User: What chemical problem does this site on the Oceanospirillales ATP-dependent zinc protease pose for a minibinder?

Target sequence: MTKPVLGYIEHITLPDFGIDCYAKVDTGACTSSLHADHIEPFKRNGERWVRFHVQFDNDHHTLNQVCEAPVVARRIIASSNGQRSSRYIIRTTLNAAGDSWPIEVSLSNRGSMKYPMLIGRKAIAGRFLVDVSQPADSLSDDSNND

Starting binder: QPHVIDFDFDFDDEFLDRLAELASQFKGVDFDITQDAKGRLEIEFDPNNAGDLGDEVIRFLFLIFRAILRYRRRRRRQ

This is the structural model for those sequences.
């Protein structure tokens, strides 16, 4: 049995949120990341939830979704250079490369980035081999502007 | 080498925001604060970049402990 090969850029969906986009596979990141803004925590029946907006507009697609999910964890990093970041982590189903499985996703503002989602090592470990020289079939050549 | 400190108490998001603000006052030390769905709090830090590690760590722990006590007192009043 051989693991399937995952390219550097992959078409994915997040069906819990109705999201359809291209994601960058980032083996330098442990946890996957999804662009979000207006991230607001709230309680539902005593449980921690988060409401967030996925608003992302570039050449490949337009995303404009309002989403809610239970909070799996909240992570706060206070960097030695005085910077800090706070991120909510959720669990959701990822559809990618013909497969479907649950992943943990960190929510952060990535509005200046080319891709709204990064797929990290935890999402793919033991499941895929990554060929960094191959984007998805539809994105196999950055010069394919026609 | 990183150190890990665990608290098993349900802290709200406002307190975690203030805790992160307190942690950012200790330049030269990276703090990674995680609270899971059950409310357990884990604080991880790497002292290798701090000049006066002992003093910085002790001050951070004192401020966290004081903040926890104030938070619990506020929750009891409400």
């Amino acid at each position: 049995m051989t693991k399937p090969v995952l390219g550097y850029i992959e078409h994915i969906t997040l069906p819990d949120f109705g999201i359809d986009c291209y994601a960058k596979v980032d083996t330098g990141a442990c946890t996957s990341s999804l662009h979000a803004d207006h991230i607001e925590p709230f309680k539902r029946n005593g449980e921690r939830w988060v409401r967030f907006h996925v608003q992302f507009d570039n050449d490949h697609h337009t995303l404009n979704q309002v989403c809610e999910a239970p909070v799996v964890a909240r992570r706060i990093i206070a960097s030695s250079n005085g910077q800090r970041s706070s991120r909510y982590i959720i669990r959701t189903t990822l559809n990618a490369a013909g497969d479907s499985w649950p992943i943990e996703v960190s929510l952060s503002n990535r509005g200046s980035m080319k891709y709204p989602m990064l797929i990290g090592r935890k999402a793919i470990a033991g499941r895929f081999l990554v060929d960094v020289s191959q984007p998805a079939d539809s994105l196999s050549d950055d010069s394919n502007n026609d | 080498q990183p150190h890990v400190i665990d608290f098993d108490f349900d802290f709200d998001d406002e307190f975690l925001d203030r805790l992160a603000e307190l942690a950012s006052q200790f330049k030269g030390v990276d703090f990674d604060i995680t609270q899971d769905a059950k409310g357990r709090l884990e604080i991880e830090f790497d002292p290798n970049n701090a000049g006066d590690l002992g003093d910085e760590v002790i001050r951070f722990l004192f401020l966290i402990f004081r903040a926890i006590l104030r938070y619990r007192r506020r929750r009891r009043r409400q």

Advisor: The site combines an exposed strand edge with a cluster of arginines, so a binder must satisfy backbone hydrogen bonds while accommodating long, positively charged side chains. The starting binder lays its second strand along the target's Arg74 to Ile76 and its first helix alongside. All structures and binding effects here are computed, not measured.

User: Assume p.Asp13Met were introduced into the binder. Is binding predicted to drop?

Advisor: Yes, it is predicted to drop. Asp13, in the first helix, hydrogen-bonds to the target's Tyr88 and, through its backbone, to Arg74. With methionine, the binder cannot be placed reliably. Losing a short, acidic hydrogen-bond acceptor beside these residues is a plausible cause. The starting binder remains the parent sequence.

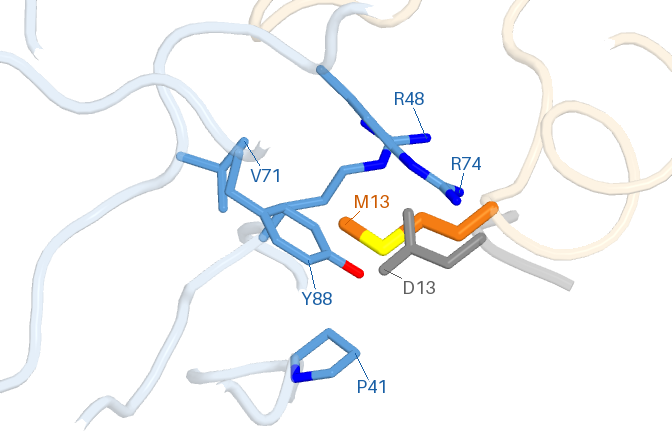
The p.Asp13Met change near the target's Arg48, Arg74 and Tyr88, with the old side chain gray, the new one orange and target residues blue. These views use one predicted model apiece and draw its polar contacts as dashes; only those that persist from model to model count as bonds in the text.

User: Suppose p.Val29Tyr and p.Asp30Leu were present. Would this become a poorer binder?

Advisor: Yes, a poorer one by prediction, so neither change is kept. In this binder loop, Val29 only grazes the target's Ala78 to Ser80, while Asp30 rests against Ser79 and hydrogen-bonds to Ser80. The design has no dependable pose. Bulky, largely nonpolar side chains may suit these serines badly, but the two effects cannot be separated.

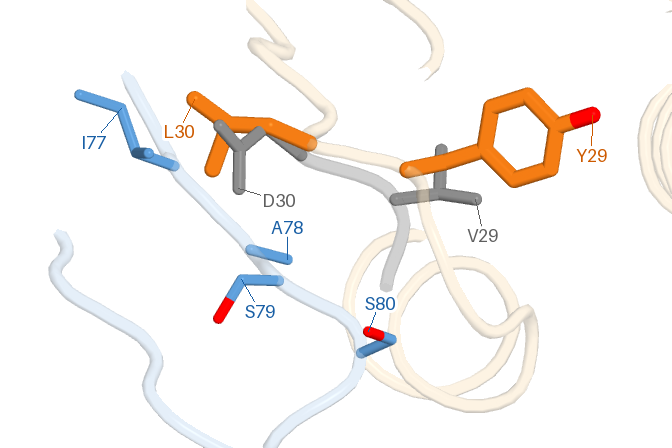
The p.Val29Tyr and p.Asp30Leu changes beside the target's Ala78, Ser79 and Ser80.

User: Does p.Ser24Asn give better affinity than the parent sequence has?

Advisor: Yes, better predicted affinity. Ser24, in the first helix, hardly reaches the target. Asparagine lies against the target's Gln83 and Arg84 and hydrogen-bonds to the Arg84 backbone, probably thanks to its longer reach. The helix also gains contacts with Ser85 and Ser86, although the binder's following loop loses its hydrogen bonds to Ser80 and Ala78. This design becomes the parent sequence.

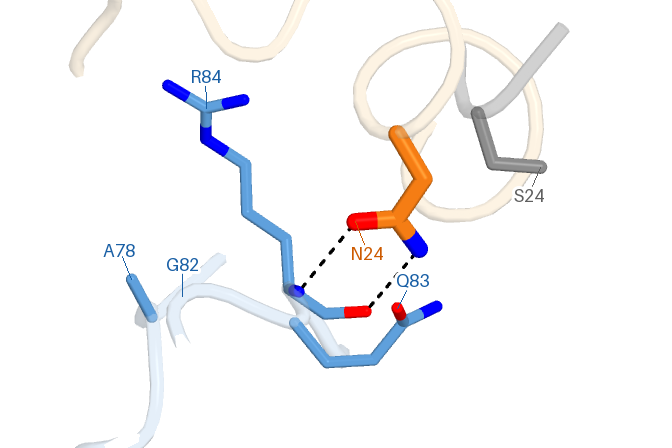
The p.Ser24Asn change near the target's Gly82, Gln83 and Arg84.

User: Characterise the binding outcome of p.Leu16Lys, p.Asn24Thr and p.Gln35Ala together.

Advisor: Predicted binding is severely impaired, and the design is set aside. In the parent sequence, Leu16 nestles against the target's Arg74, Ile76 and Ser86, Asn24 bonds to Arg84, and Gln35 bonds to Arg48. No trustworthy pose emerges afterward. Lysine brings charge to a nonpolar contact, and the shorter side chains may forfeit hydrogen bonds, so any of the three could be responsible.

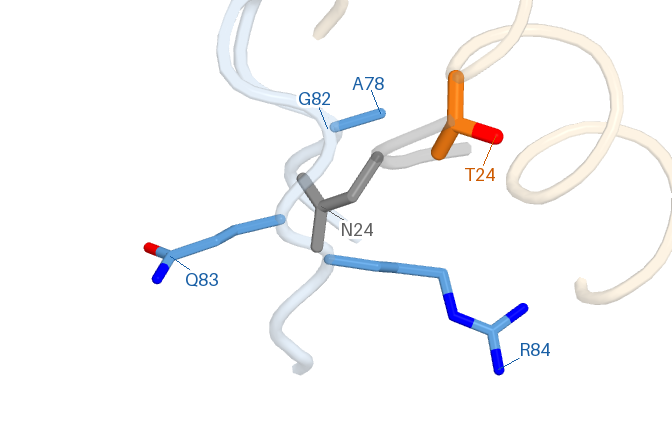
The p.Asn24Thr change near the target's Gly82, Gln83 and Arg84.

User: Assume p.Lys27Pro were introduced. Is binding predicted to drop?

Advisor: No, it is predicted to stay about level. Lys27, in the loop after the first helix, hydrogen-bonds to the target's Gln83, whereas proline merely brushes Arg84. That bond appears dispensable. The parent sequence keeps its lysine.

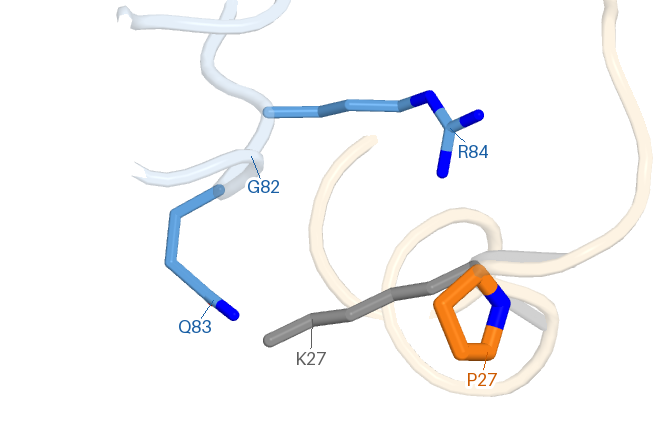
The p.Lys27Pro change beside the target's Gly82, Gln83 and Arg84.

User: Suppose p.Asp13Trp, p.Ile33Lys and p.Gly39Asp were present. Would this become a poorer binder?

Advisor: Yes, a far poorer one is predicted, and none is retained. In the parent sequence, Asp13 forms a salt bridge with the target's Arg74 and bonds to Tyr88, Ile33 pairs with Ile76 and leans on it, and Gly39 scarcely meets Arg48. The design's placement is uncertain. Removing the acid and putting charge against Ile76 are both plausible causes.

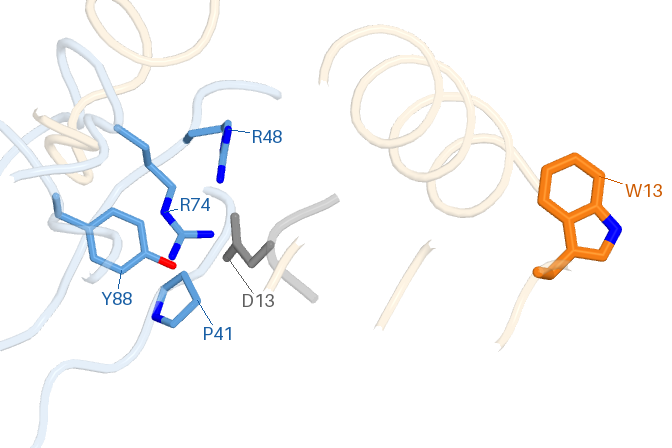
The p.Asp13Trp change, laid onto the earlier design's pose, near the target's Arg48, Arg74 and Tyr88.

User: Does p.Thr34Asp give better affinity than the parent sequence has?

Advisor: No, poorer predicted affinity, so Thr34 stays. This residue in the second strand hydrogen-bonds to the target's Arg75, and aspartate makes a salt bridge there instead. The contacts alone do not explain the loss. Aspartate favors strands less than threonine does, and it would sit between the binder's Asp32 and Asp36, which may outweigh the attraction.

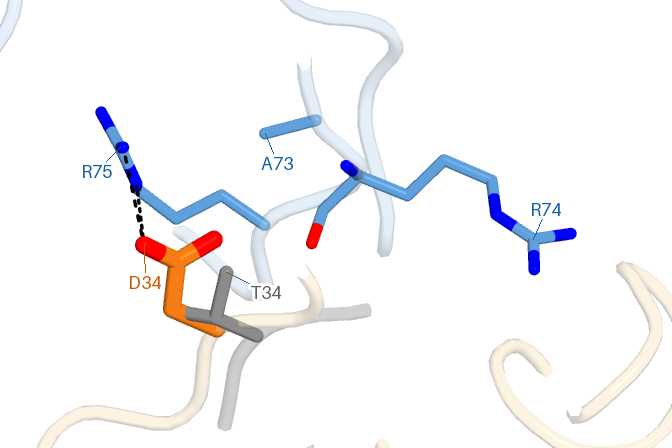
The p.Thr34Asp change beside the target's Ala73, Arg74 and Arg75.

User: Characterise the binding outcome of p.Leu16Met, p.Thr34Val and p.Gln35Arg.

Advisor: Predicted binding is greatly improved, and all three enter the parent sequence. Met16 keeps leucine's contacts with the target's Arg74 and Ile76, but not Ser86. Val34 trades a hydrogen bond for nonpolar contact with Arg75. Arg35 loses glutamine's bond to Arg48, keeps the backbone pairing and lies along Arg74, despite the nearby positive charges. Closer packing against the arginines may explain the gain, though no single change can be credited.

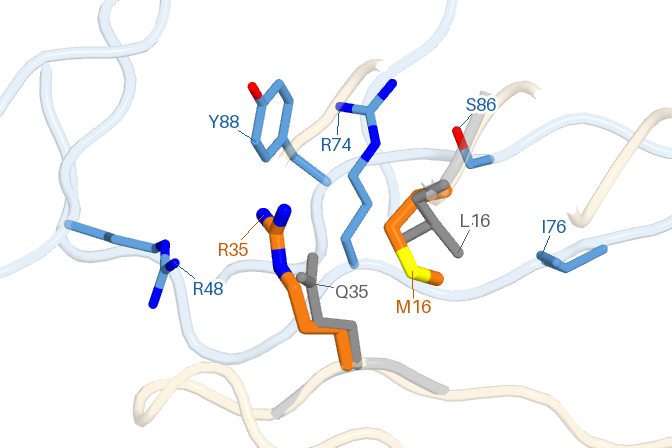
The p.Gln35Arg and p.Leu16Met changes among the target's Arg48, Arg74, Ile76 and Ser86.

User: Assume p.Ile43Leu were introduced. Is binding predicted to drop?

Advisor: Yes, it is predicted to drop sharply, so isoleucine stays. Neither residue, in the binder's third strand, makes lasting contact with the target. Elsewhere, the binder's Asp17 loses its bond to the target's Ser86, while Ala37 settles against Val72. The cause is unclear, but leucine's different branching may disturb the fold supporting the interface.

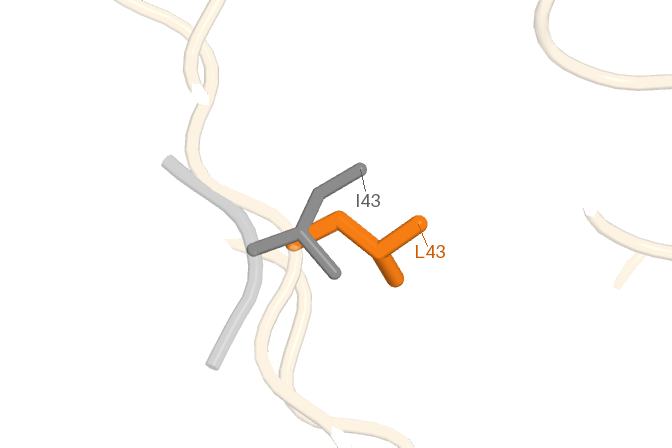
The p.Ile43Leu change, with no target residue close enough to be drawn.

User: Suppose p.Phe31Met and p.Arg76Ala were present. Would this become a poorer binder?

Advisor: No, a better one by prediction, and both are carried forward. Binder positions 31, in a loop, and 76, in the second helix, have no persistent target contact before or after. The binder's Lys27 gains contact with the target's Arg84, while Ala23 loses its bond there. An indirect effect on shape or net charge is possible, but the contacts do not settle it.

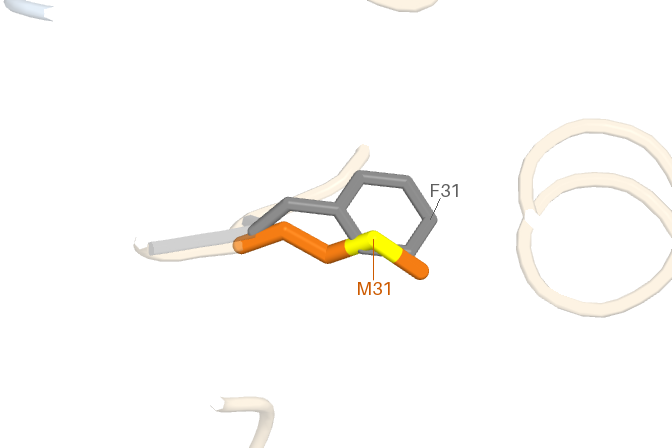
The p.Phe31Met change, with no target residue near enough to show.

User: Do p.Asp36Asn and p.Leu69Arg give better affinity than the parent sequence has?

Advisor: No, much poorer predicted affinity, and both are discarded. Binder residue 36 only skims the target's Val72 and Ala73 either way, and residue 69, in the second helix, stays off the interface. Among other shifts, the binder's Arg35 loses its packing against the target's Arg74, and Ala37 its bond to Arg48. Both changes make the binder more positive, which may be unwelcome here, and Arg69 could also unsettle the fold.

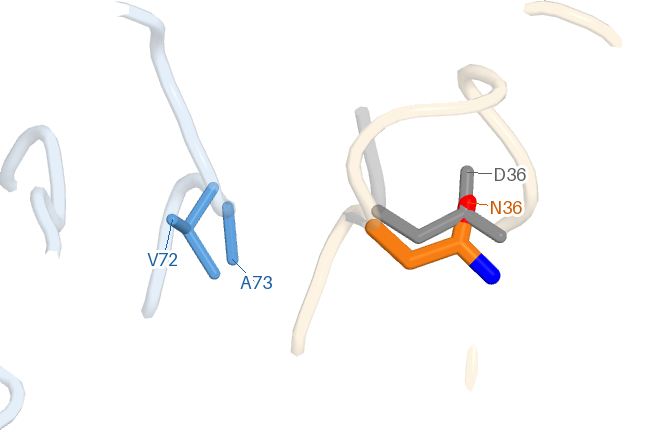
The p.Asp36Asn change beside the target's Val72 and Ala73.

User: Characterise the binding outcome of p.Lys27Trp, p.Asp32Glu and p.Lys38Ser.

Advisor: Binding is predicted to be heavily impaired, leaving the parent sequence as it is. There, Lys27 rests on the target's Gly82 and Arg84, Asp32 forms a salt bridge with Arg75, and Lys38 hardly contacts Arg48. The design yields no reliable complex. Tryptophan's bulk or glutamate's extra length might fit badly, but neither is tested alone.

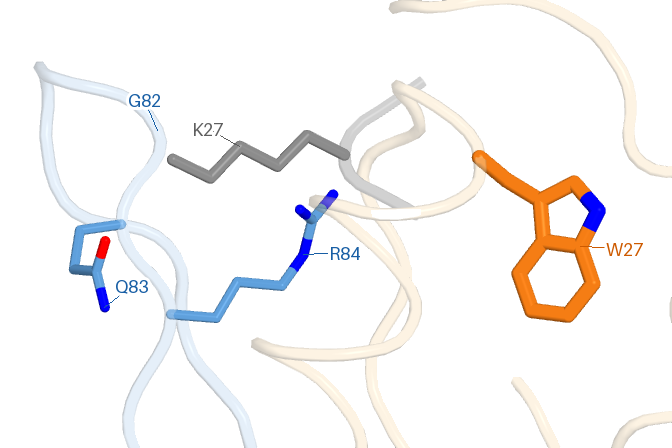
The p.Lys27Trp change, overlaid on the earlier design's pose, by the target's Gly82, Gln83 and Arg84.

User: Assume p.Asp13His and p.Met16Trp were introduced. Is binding predicted to drop?

Advisor: Yes, it is predicted to drop steeply, so neither is kept. His13 lacks aspartate's bond to the target's Tyr88 and only grazes Arg74. Trp16 keeps methionine's contacts and adds Ser86, but the binder's Asp17 loses both Arg74 and Ser86, and Ala20 loses Ile76. The large ring may displace the helix, though the missing aspartate could matter as much.

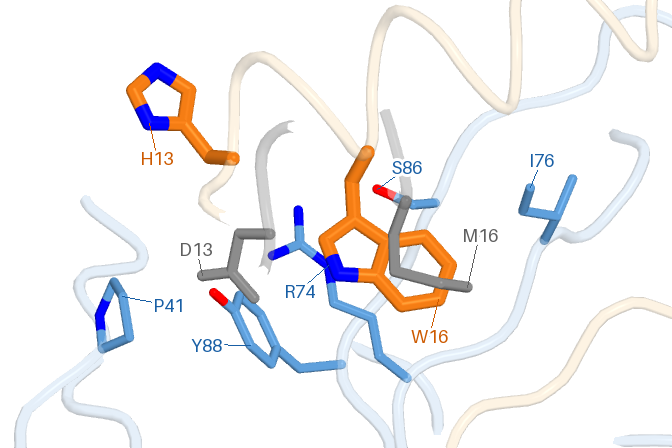
The p.Met16Trp and p.Asp13His changes near the target's Arg74, Ile76, Ser86 and Tyr88.

User: Suppose p.Phe11Lys, p.Asp13Glu and p.Arg35Tyr were present. Would this become a poorer binder?

Advisor: Yes, a much poorer one is expected, and the parent sequence stands. Lys11 gives up phenylalanine's faint loop contact with the target's Arg48. Glu13 keeps the charge but loses Tyr88 and most contact with Arg74. Tyr35 retains the backbone pairing without arginine's packing against Arg74. The binder's Asp10 also loses its salt bridge to Arg48. New contacts around the target's Pro41 apparently do not compensate, and the blame cannot be divided.

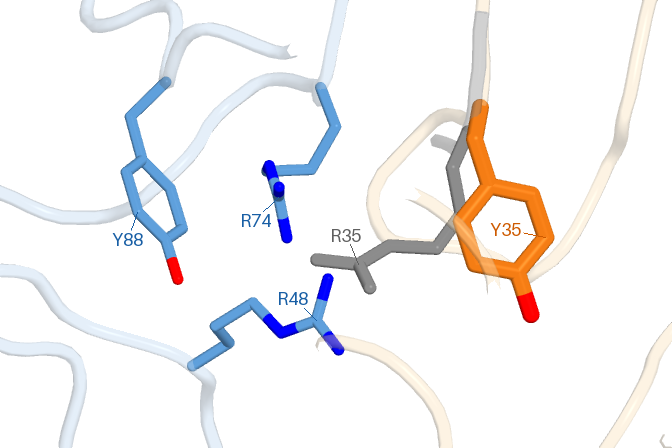
The p.Arg35Tyr change near the target's Arg48, Arg74 and Tyr88.

User: Do p.Ala20Thr and p.Ile33Leu give better affinity than the parent sequence has?

Advisor: No, far poorer predicted affinity, so both are dropped. Ala20, in the first helix, fits against the target's Ile76 and Ser85, whereas threonine touches only Ser85. The binder's Asp17 also loses its bond to Ser86. Leu33 preserves isoleucine's pairing and packing with Ile76. The contacts therefore point toward threonine, which may be too bulky for this spot.

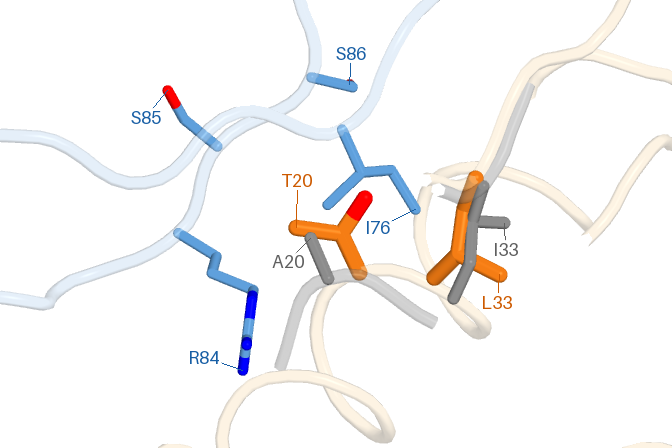
The p.Ala20Thr and p.Ile33Leu changes around the target's Ile76, Arg84, Ser85 and Ser86.

User: Characterise the binding outcome of p.Ile33Leu with p.Ala37Thr.

Advisor: Predicted binding is essentially unchanged, and the parent sequence is retained. Leu33 again preserves the contacts with the target's Ile76. Thr37, in a binder loop, keeps alanine's backbone bond to Arg48 and swaps backbone pairing with Val72 for packing. Leucine thus seems tolerated, which strengthens the case against Thr20 without proving it.

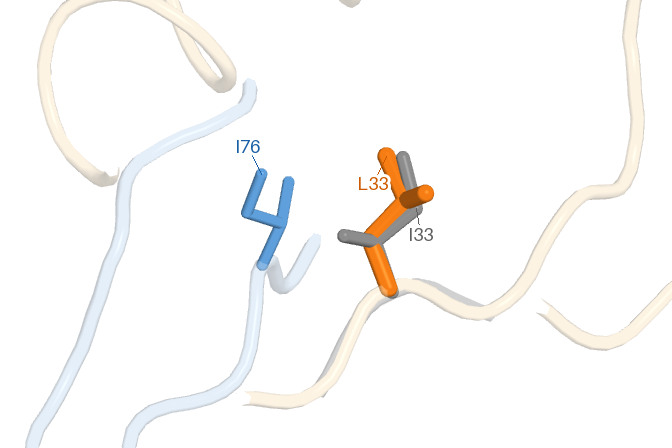
The p.Ile33Leu change beside the target's Ile76.

User: Which design is best overall?

Advisor: The one carrying p.Leu16Met, p.Ser24Asn, p.Phe31Met, p.Thr34Val, p.Gln35Arg and p.Arg76Ala. It is predicted to bind far better than the starting binder, and its interface is modelled with confidence.

Final sequence: QPHVIDFDFDFDDEFMDRLAELANQFKGVDMDIVRDAKGRLEIEFDPNNAGDLGDEVIRFLFLIFRAILRYRRRRARQ

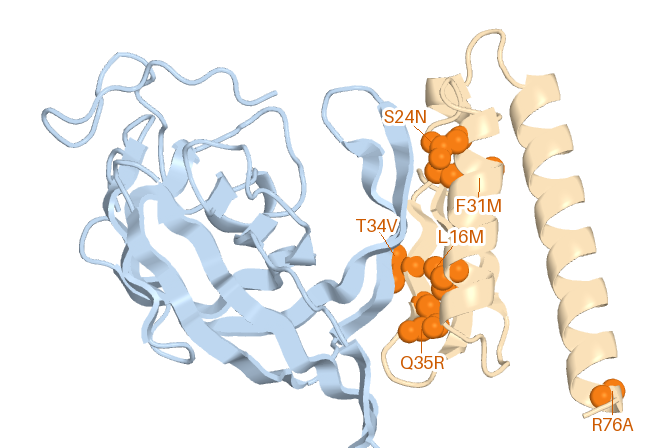
The final complex, with the target pale blue, the binder pale orange and the side chains that differ from the start as orange spheres.

User: What does this target want from a binder?

Advisor: The predictions favor backbone pairing from binder positions 33, 35 and 37 to the target's Ile76, Arg74 and Val72. Around that, they favor aspartates at binder positions 10, 17 and 32, facing the target's Arg48, Arg74 and Arg75, and at 13, reaching Tyr88. The target's Ile76 appears to suit nonpolar neighbors: methionine at binder position 16, small alanine at 20, and isoleucine or leucine at 33. Asparagine at 24 secures the target's Arg84 backbone, while the binder's Val34 and Arg35, favored together with Met16, lie against the target's arginines.

The predictions argue against aspartate at binder position 34, despite its salt bridge, and against leucine at 43, away from the interface. They also discourage replacing Asp13, adding bulk at 16 or 20, and putting lysine at 16 or 33, although most of that evidence comes from combined changes.